Engineer: The binder covers a mostly helical surface, with one short loop between two of the helices, on the pentatricopeptide-repeat region of a PRORP domain-containing protein from Papaver somniferum, the opium poppy. The binder is a 70-residue miniprotein with two helices joined by a long acidic linker. These are the starting sequences.

Target: MLKWNCTPDVVSYNAIIDIICKGGLLDQALYLFSGMLRDLNVVPDVVAYNILIKEFGNLGRIKEANKLFDEMHDEMMDLGISPNTVTFKLLIDSHYKDGMAEDAWGLFELIDKIKISPDQFIYDSMMNGVCSEGYLEEAVKLFMSMVDRGLGPYEFSYNILIDGYCKIHKSG

Starting binder: SKSDEKLLELLAKFYDAFLEYVAELAEAEDEEDDDDDDDDDEDEESYEEKPEQRKRFRERLREAMEEYNQ

In silico complex, binder last:
Amino acid sequence: MLKWNCTPDVVSYNAIIDIICKGGLLDQALYLFSGMLRDLNVVPDVVAYNILIKEFGNLGRIKEANKLFDEMHDEMMDLGISPNTVTFKLLIDSHYKDGMAEDAWGLFELIDKIKISPDQFIYDSMMNGVCSEGYLEEAVKLFMSMVDRGLGPYEFSYNILIDGYCKIHKSG
Amino acid sequence: SKSDEKLLELLAKFYDAFLEYVAELAEAEDEEDDDDDDDDDEDEESYEEKPEQRKRFRERLREAMEEYNQ
């Protein structure tokens, strides 16, 4: 029996999982998540998955993050849960942080196949990633593609290009 | 290097285009009257992005890219 007088709803589970993750207590967050999955009165949503994917990404545990994504994607039809732009941003960021640029590009290309429209944050993540790899021209092409899709222009996205240029041209 | 100079010029032109776009949006919002009731305020169009300003912005970016690729 949990500490409260009634079974938590999905919003309560997500809030508690998030607080526990922010406290650095991943094993306890996973325990609670497993309990939520077994709770017949609660249907998990994308938020619980994203909280854990973010935490695994922060810890560099990319294989576990990918496993959660695969679970969510495999369960789309049965649970009505699908990855969203936050899911892809979290995965793209963590893959670039871990040096997995080809996999990050694969995630970016997958977005269109599952009928998600990339937003500013997806493009910013990809632009930061390619800039960190030293490919500023690819970041410029991503900026143009973002504008061609009707997004922006955003000053934050332009600043990504400037920061990328400064890092490449640091000898001056 | 010359390639670094071309890239810097491209980024500068992108920034200039961005600033012109923002200024053109600000002018369009002022022409829609802050609270001016002297003119007939018959079309309360949203201040949502104007297609003409975005089209000019995209053209400036495209032209900069064409010059860069030469």

What does that surface offer?

Analyst: A greasy, partly aromatic patch with charges around it. The target's helices contribute Leu136, Val140, Phe143, Met144, Val147, Tyr158, Leu161, Ile162 and Tyr165, along with Glu137, Asp148, Glu155 and His169. Its loop runs from Gly150 through Leu151 and Gly152 to Pro153. Everything here, structures and outcomes alike, is computed; no assay has measured any of it. The starting binder has no reliably predicted placement on the target, so its contacts can't be read yet.

Engineer: The first step pairs asparagine in place of Asp4, early in the binder's first helix, with glutamine in place of Glu49 in its loop. If both were made, would binding to the target suffer?

Analyst: Yes, binding is predicted to suffer, so the starting binder stays the working design. Each change swaps an acid for its neutral amide, similar in size but without the negative charge. Neither residue has a readable contact before or after, so the contacts don't explain the drop, and the two effects can't be separated.

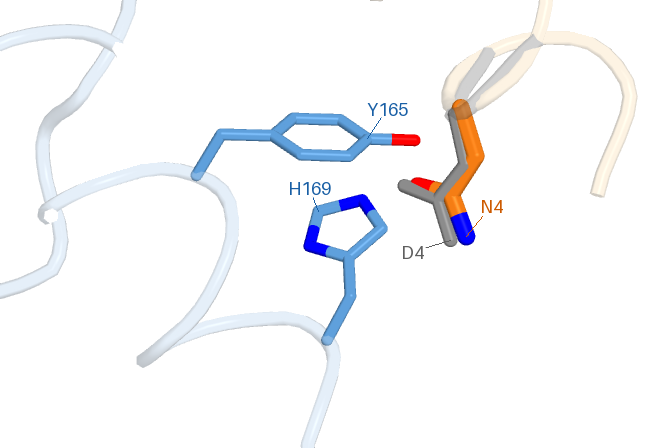
Asparagine in place of the binder's Asp4, with the old side chain in gray, the new one in orange and the target's Tyr165 and His169 in blue. Only one of the repeated predictions is pictured each time, with dashes for its possible hydrogen bonds; a bond that most other predictions lack is treated as absent in the text.

Engineer: Next is isoleucine in place of Leu61, in the binder's second helix. Is it deleterious to binding of the target?

Analyst: Yes, it is predicted to be deleterious, and Leu61 stays. Both side chains are greasy and equal in size; only the branching differs. That shape change may matter, but with no dependable contacts on either side, this is a guess.

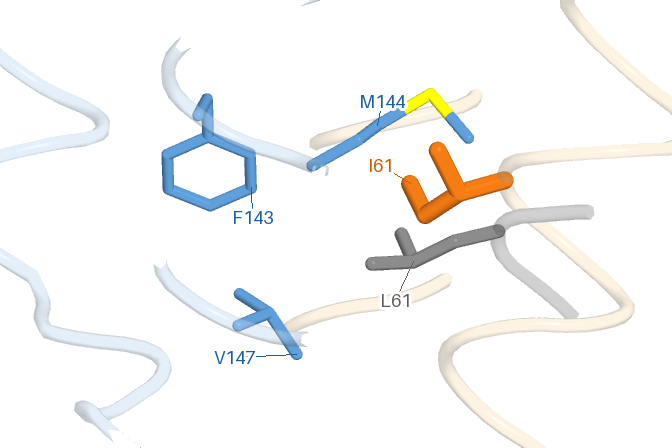
Isoleucine in place of the binder's Leu61, near the target's Phe143, Met144 and Val147.

Engineer: Then arginine in place of Tyr15, in the first helix. Is it a gain-of-affinity substitution?

Analyst: No, predicted affinity is about unchanged, and the working design keeps Tyr15. The change trades an aromatic ring for a long, positively charged chain. Neither version is placed well enough to show what the residue touches, so the tie says little about what this position needs.

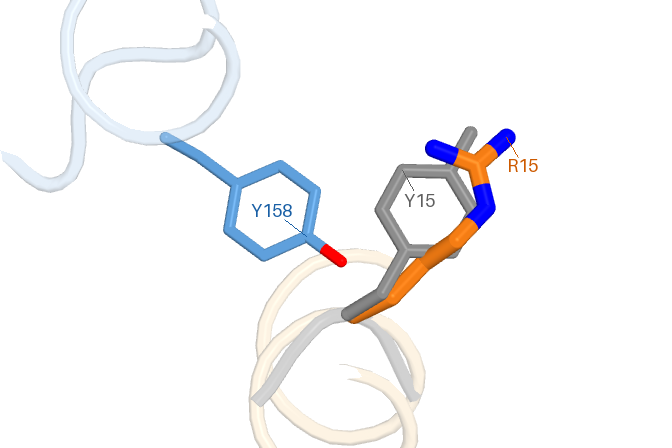
Arginine in place of the binder's Tyr15, with the target's Tyr158.

Engineer: Back at Leu61, does asparagine there reduce the binder's affinity for the target?

Analyst: No, the prediction leaves it about as it is, and the change isn't carried forward. Asn61 does show a contact, lying against the target's Met144, where Leu61 had none that could be read. A polar amide gains little from a greasy neighbor, which may be why the contact brings no predicted benefit.

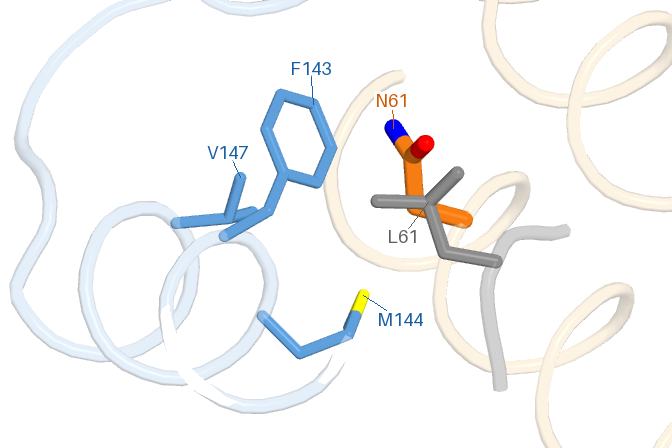
Asparagine in place of the binder's Leu61, with the target's Phe143, Met144 and Val147.

Engineer: If histidine were put in place of Phe14, in the middle of the first helix, would binding to the target suffer?

Analyst: Yes, the model expects weaker binding, so Phe14 remains. Histidine keeps a ring but makes it smaller and more polar. If Phe14 sits among greasy residues, that polarity would be a cost, but no trustworthy contact confirms it at this stage.

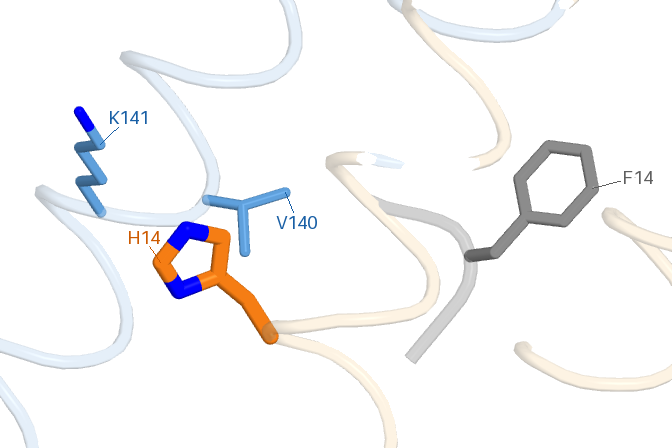
Histidine in place of the binder's Phe14, the old binder laid onto the new pose, with the target's Val140 and Lys141.

Engineer: This step makes two changes in the first helix: tryptophan in place of Leu11 and asparagine in place of Phe18. Are they deleterious to binding of the target?

Analyst: Yes, together they are predicted to be deleterious, and the working design is unchanged. One enlarges a greasy side chain; the other replaces a large aromatic with a small polar group. Either could be costly, but no contacts are resolved and nothing here tells the two apart.

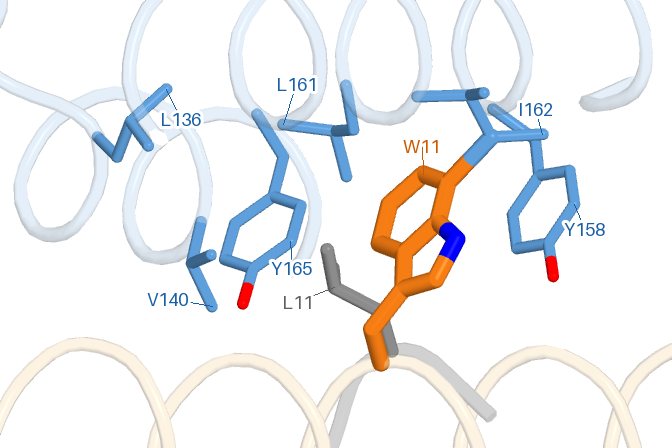
Tryptophan in place of the binder's Leu11, with the target's Leu136, Val140, Tyr158, Leu161, Ile162 and Tyr165.

Engineer: Is histidine in place of Leu7, near the start of the first helix, a gain-of-affinity substitution?

Analyst: No, it is predicted to reduce affinity, and Leu7 stays. A greasy chain becomes a polar ring, which would suit a nonpolar surface less well. That is inferred from the chemistry alone, since neither residue has a contact that can be trusted.

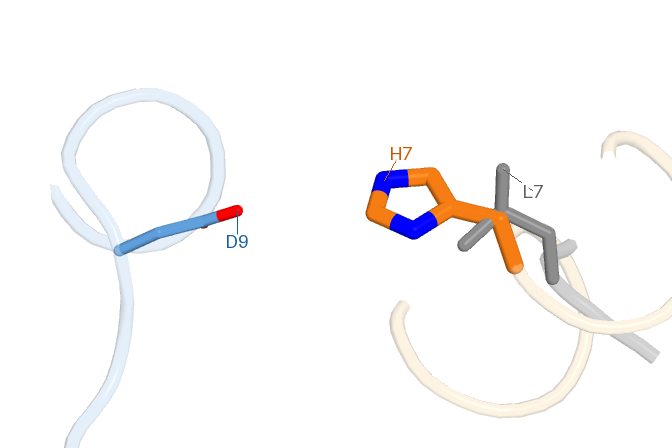
Histidine in place of the binder's Leu7, the old binder laid onto the new pose, with the target's Asp9.

Engineer: Asp4 again, this time with alanine. Does that reduce the binder's affinity for the target?

Analyst: Yes, the prediction is that it does, so Asp4 is kept. Alanine removes both the charge and any side-chain hydrogen bonding. Asparagine, tried here alongside another change, also ranked worse, so losing the acid may be a common cost. The contacts are still too uncertain to show it.

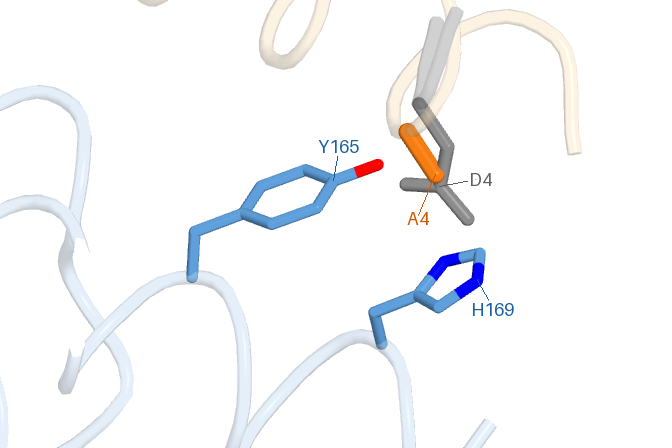
Alanine in place of the binder's Asp4, with the target's Tyr165 and His169.

Engineer: If tyrosine took the place of Phe14, would binding to the target suffer?

Analyst: Yes, it is expected to suffer, and Phe14 stays once more. Tyrosine keeps the aromatic ring and adds only a hydroxyl. As with histidine, added polarity is the likely problem, though no dependable contact is there to support the idea.

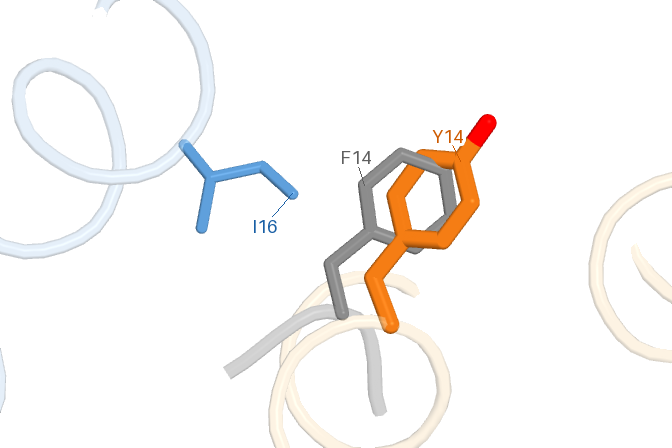
Tyrosine in place of the binder's Phe14, the old binder laid onto the new pose, with the target's Ile16.

Engineer: Two changes now in the second helix: asparagine in place of Arg54 and tyrosine in place of Phe57. Are they deleterious to binding of the target?

Analyst: No; together they are predicted to be strongly advantageous, and both are carried forward. The binder now has a confident placement. The Asn54 side chain hydrogen-bonds to the backbone of the target's Gly152, and Tyr57 lies against its Pro153. A small polar group and an aromatic ring plausibly suit this loop, but the pair can't be split into separate credits.

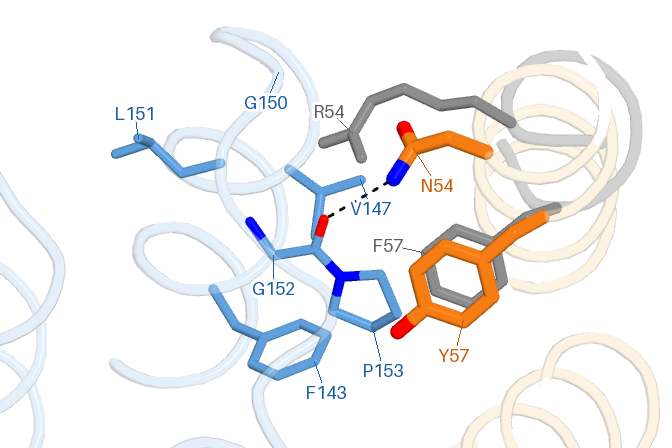
Asparagine in place of the binder's Arg54 and tyrosine in place of Phe57, with the target's Phe143, Val147 and its loop from Gly150 to Pro153.

Engineer: On that new working design, histidine replaces Ser3, in the loop before the first helix, and threonine replaces Phe14. Is this a gain-of-affinity combination?

Analyst: No, it is predicted to reduce affinity greatly, and neither change is kept. Phe14 can now be seen in a greasy pocket made by the target's Val140, Phe143, Met144, Tyr158 and Leu161, while Ser3 has no steady contact. With both changes, neither residue is reliably placed. Small, polar threonine probably fills that pocket poorly, though histidine at position 3 may contribute.

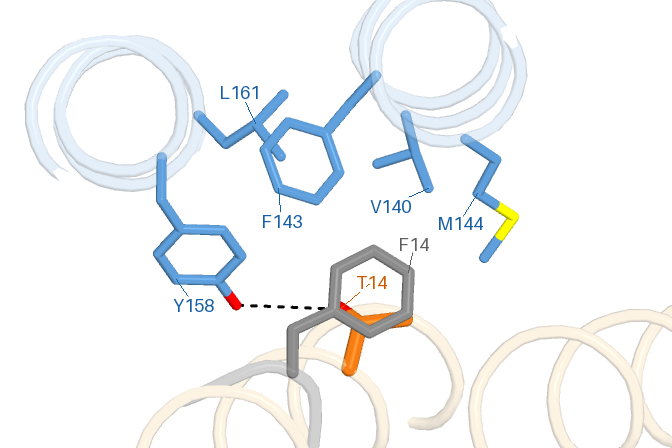
Threonine in place of the binder's Phe14, with the target's Val140, Phe143, Met144, Tyr158 and Leu161.

Engineer: Does leucine in place of Arg58, in the second helix, reduce the binder's affinity for the target?

Analyst: Yes, by a large margin in the prediction, so Arg58 stays. Its long chain rests on the target's Val147, and Leu58 has no reliable contact. Leucine is greasy enough for a valine, so the contacts don't fully explain the loss; arginine's positive charge may matter too.

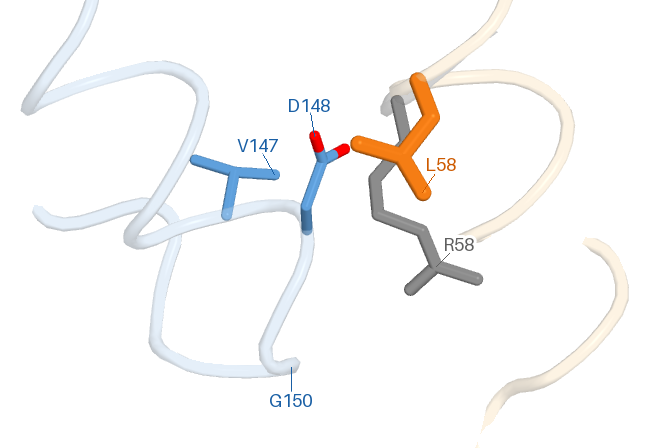
Leucine in place of the binder's Arg58, with the target's Val147, Asp148 and Gly150.

Engineer: If phenylalanine replaced Arg62 and leucine replaced Met65, both in the second helix, would binding to the target suffer?

Analyst: Yes, it is predicted to suffer badly, and the working design keeps both residues. Arg62 forms a salt bridge with the target's Asp148, and Met65 sits on Val140 and Met144. Neither replacement has a dependable contact. Phenylalanine can't pair with an acid, a plausible cost, but the changes came together and the blame can't be assigned.

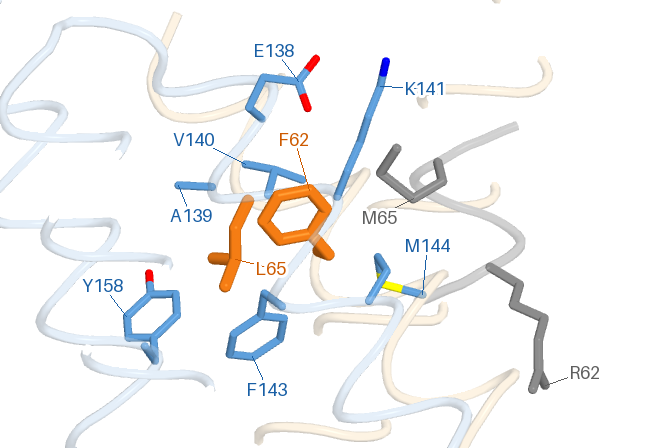
Phenylalanine in place of the binder's Arg62 and leucine in place of Met65, the variant laid onto the earlier design's pose, with target residues including Val140, Phe143, Met144 and Tyr158.

Engineer: Next, proline in place of Leu8, in the first helix, with arginine in place of Tyr68, near the end of the second. Are they deleterious to binding of the target?

Analyst: Yes, the pair is predicted to be highly deleterious, and neither is carried forward. Leu8 lies against the target's Tyr165, and Tyr68 hydrogen-bonds to its Glu137; both contacts vanish from the prediction. Proline tends to disrupt a helix when placed inside one, so it is a suspect, but the arginine isn't cleared.

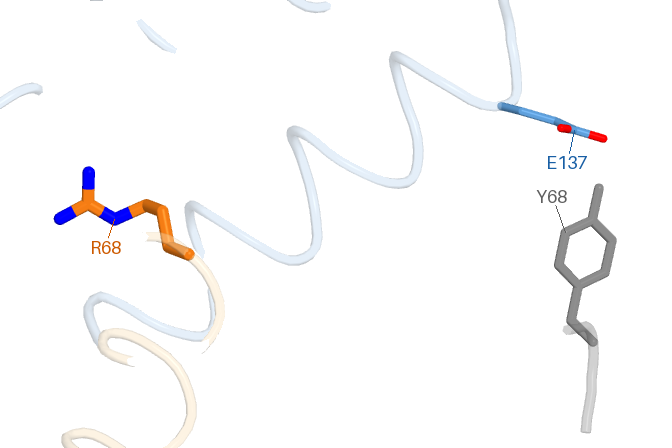
Arginine in place of the binder's Tyr68, the variant laid onto the earlier design's pose, with the target's Glu137.

Engineer: Is histidine in place of Asn54 a gain-of-affinity substitution?

Analyst: Yes, affinity is predicted to improve greatly, and His54 joins the working design. Where Asn54 bonded only to the backbone of Gly152, the His54 side chain hydrogen-bonds to the backbone of Gly150, Leu151 and Gly152, and also rests on Val147 and Gly150. Its larger, polar ring likely lets it do both jobs. Elsewhere, Leu61 gains contact with Phe143, and Phe14 loses Leu161.

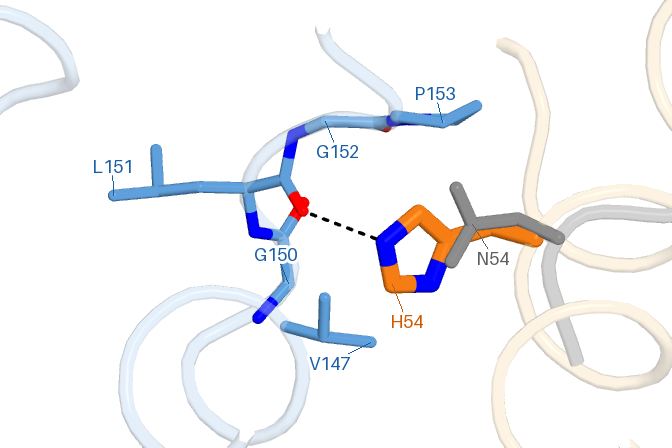
Histidine in place of the binder's Asn54, with the target's Val147, Gly150, Leu151, Gly152 and Pro153.

Engineer: Does proline in place of Asp4 reduce the binder's affinity for the target?

Analyst: No, it is predicted to raise it, a plain gain, and Pro4 is carried forward. Asp4 touches the target's His169 and hydrogen-bonds to it, while its backbone bonds to Tyr165. Pro4 gives up the bond to His169, keeps the backbone bond and the contact with His169, and adds contact with Tyr165. The greasy ring against an aromatic residue may repay the lost bond.

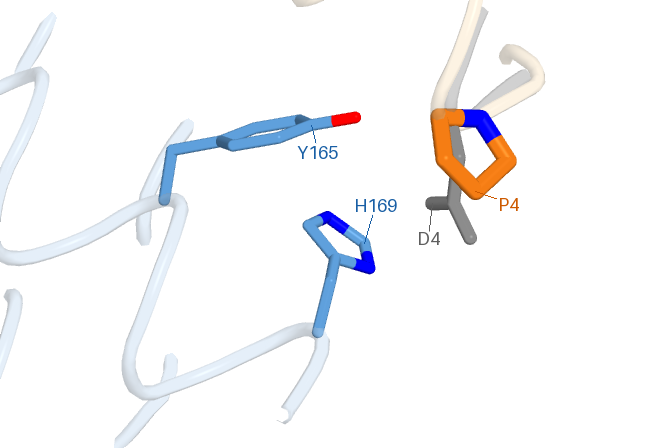
Proline in place of the binder's Asp4, with the target's Tyr165 and His169.

Engineer: Which design finishes best?

Analyst: The one from that step, carrying Pro4, His54 and Tyr57. It is predicted to bind far better than the start, though whether it really binds is unknown.

Final binder: SKSPEKLLELLAKFYDAFLEYVAELAEAEDEEDDDDDDDDDEDEESYEEKPEQHKRYRERLREAMEEYNQ

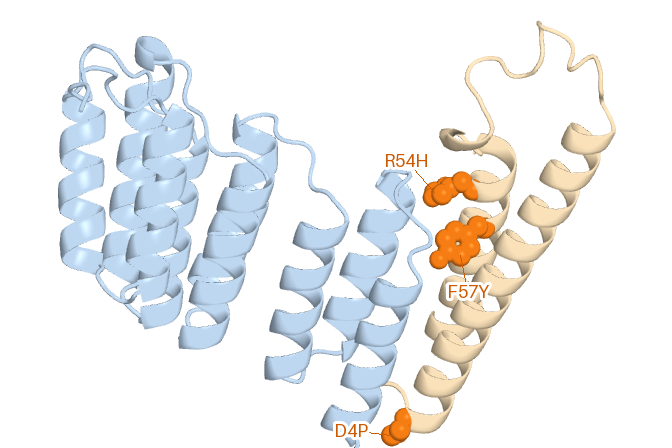
The whole final complex, with the target in pale blue, the binder in pale orange and the side chains that differ from the start as orange spheres.

Engineer: What does this target want from a binder?

Analyst: The predictions favor a greasy first helix. Leu7, Leu8 and Leu11 cover the target's Tyr165 and its surroundings, and Phe14 fills the pocket around Val140, Phe143, Met144 and Tyr158. Histidine and tyrosine at 14 each rank worse, as does threonine in a paired change, so a plain phenylalanine looks best there. Phe18 and Tyr21 add aromatic contact at Pro153.

At position 4, proline is favored in the later design; asparagine and alanine fell short only in the starting one, so the comparison is indirect.

On the second helix, position 54 wants a polar side chain that can reach the loop's backbone, with histidine ahead of asparagine. Tyr57 suits Val147 and Pro153, though its own share of the gain is unproven. Arg58 is worth keeping, and Arg62 matches Asp148. Leu61 and Met65 supply greasy contact, but asparagine at 61 ranked level in the unplaced starting design, so that need is less certain. Tyr68 reaches Glu137.

What the predictions advise avoiding is polar groups in the Phe14 pocket and leucine at 58. Proline at 8, or losing the charge at 62, also looks risky, though each was tested only alongside another change.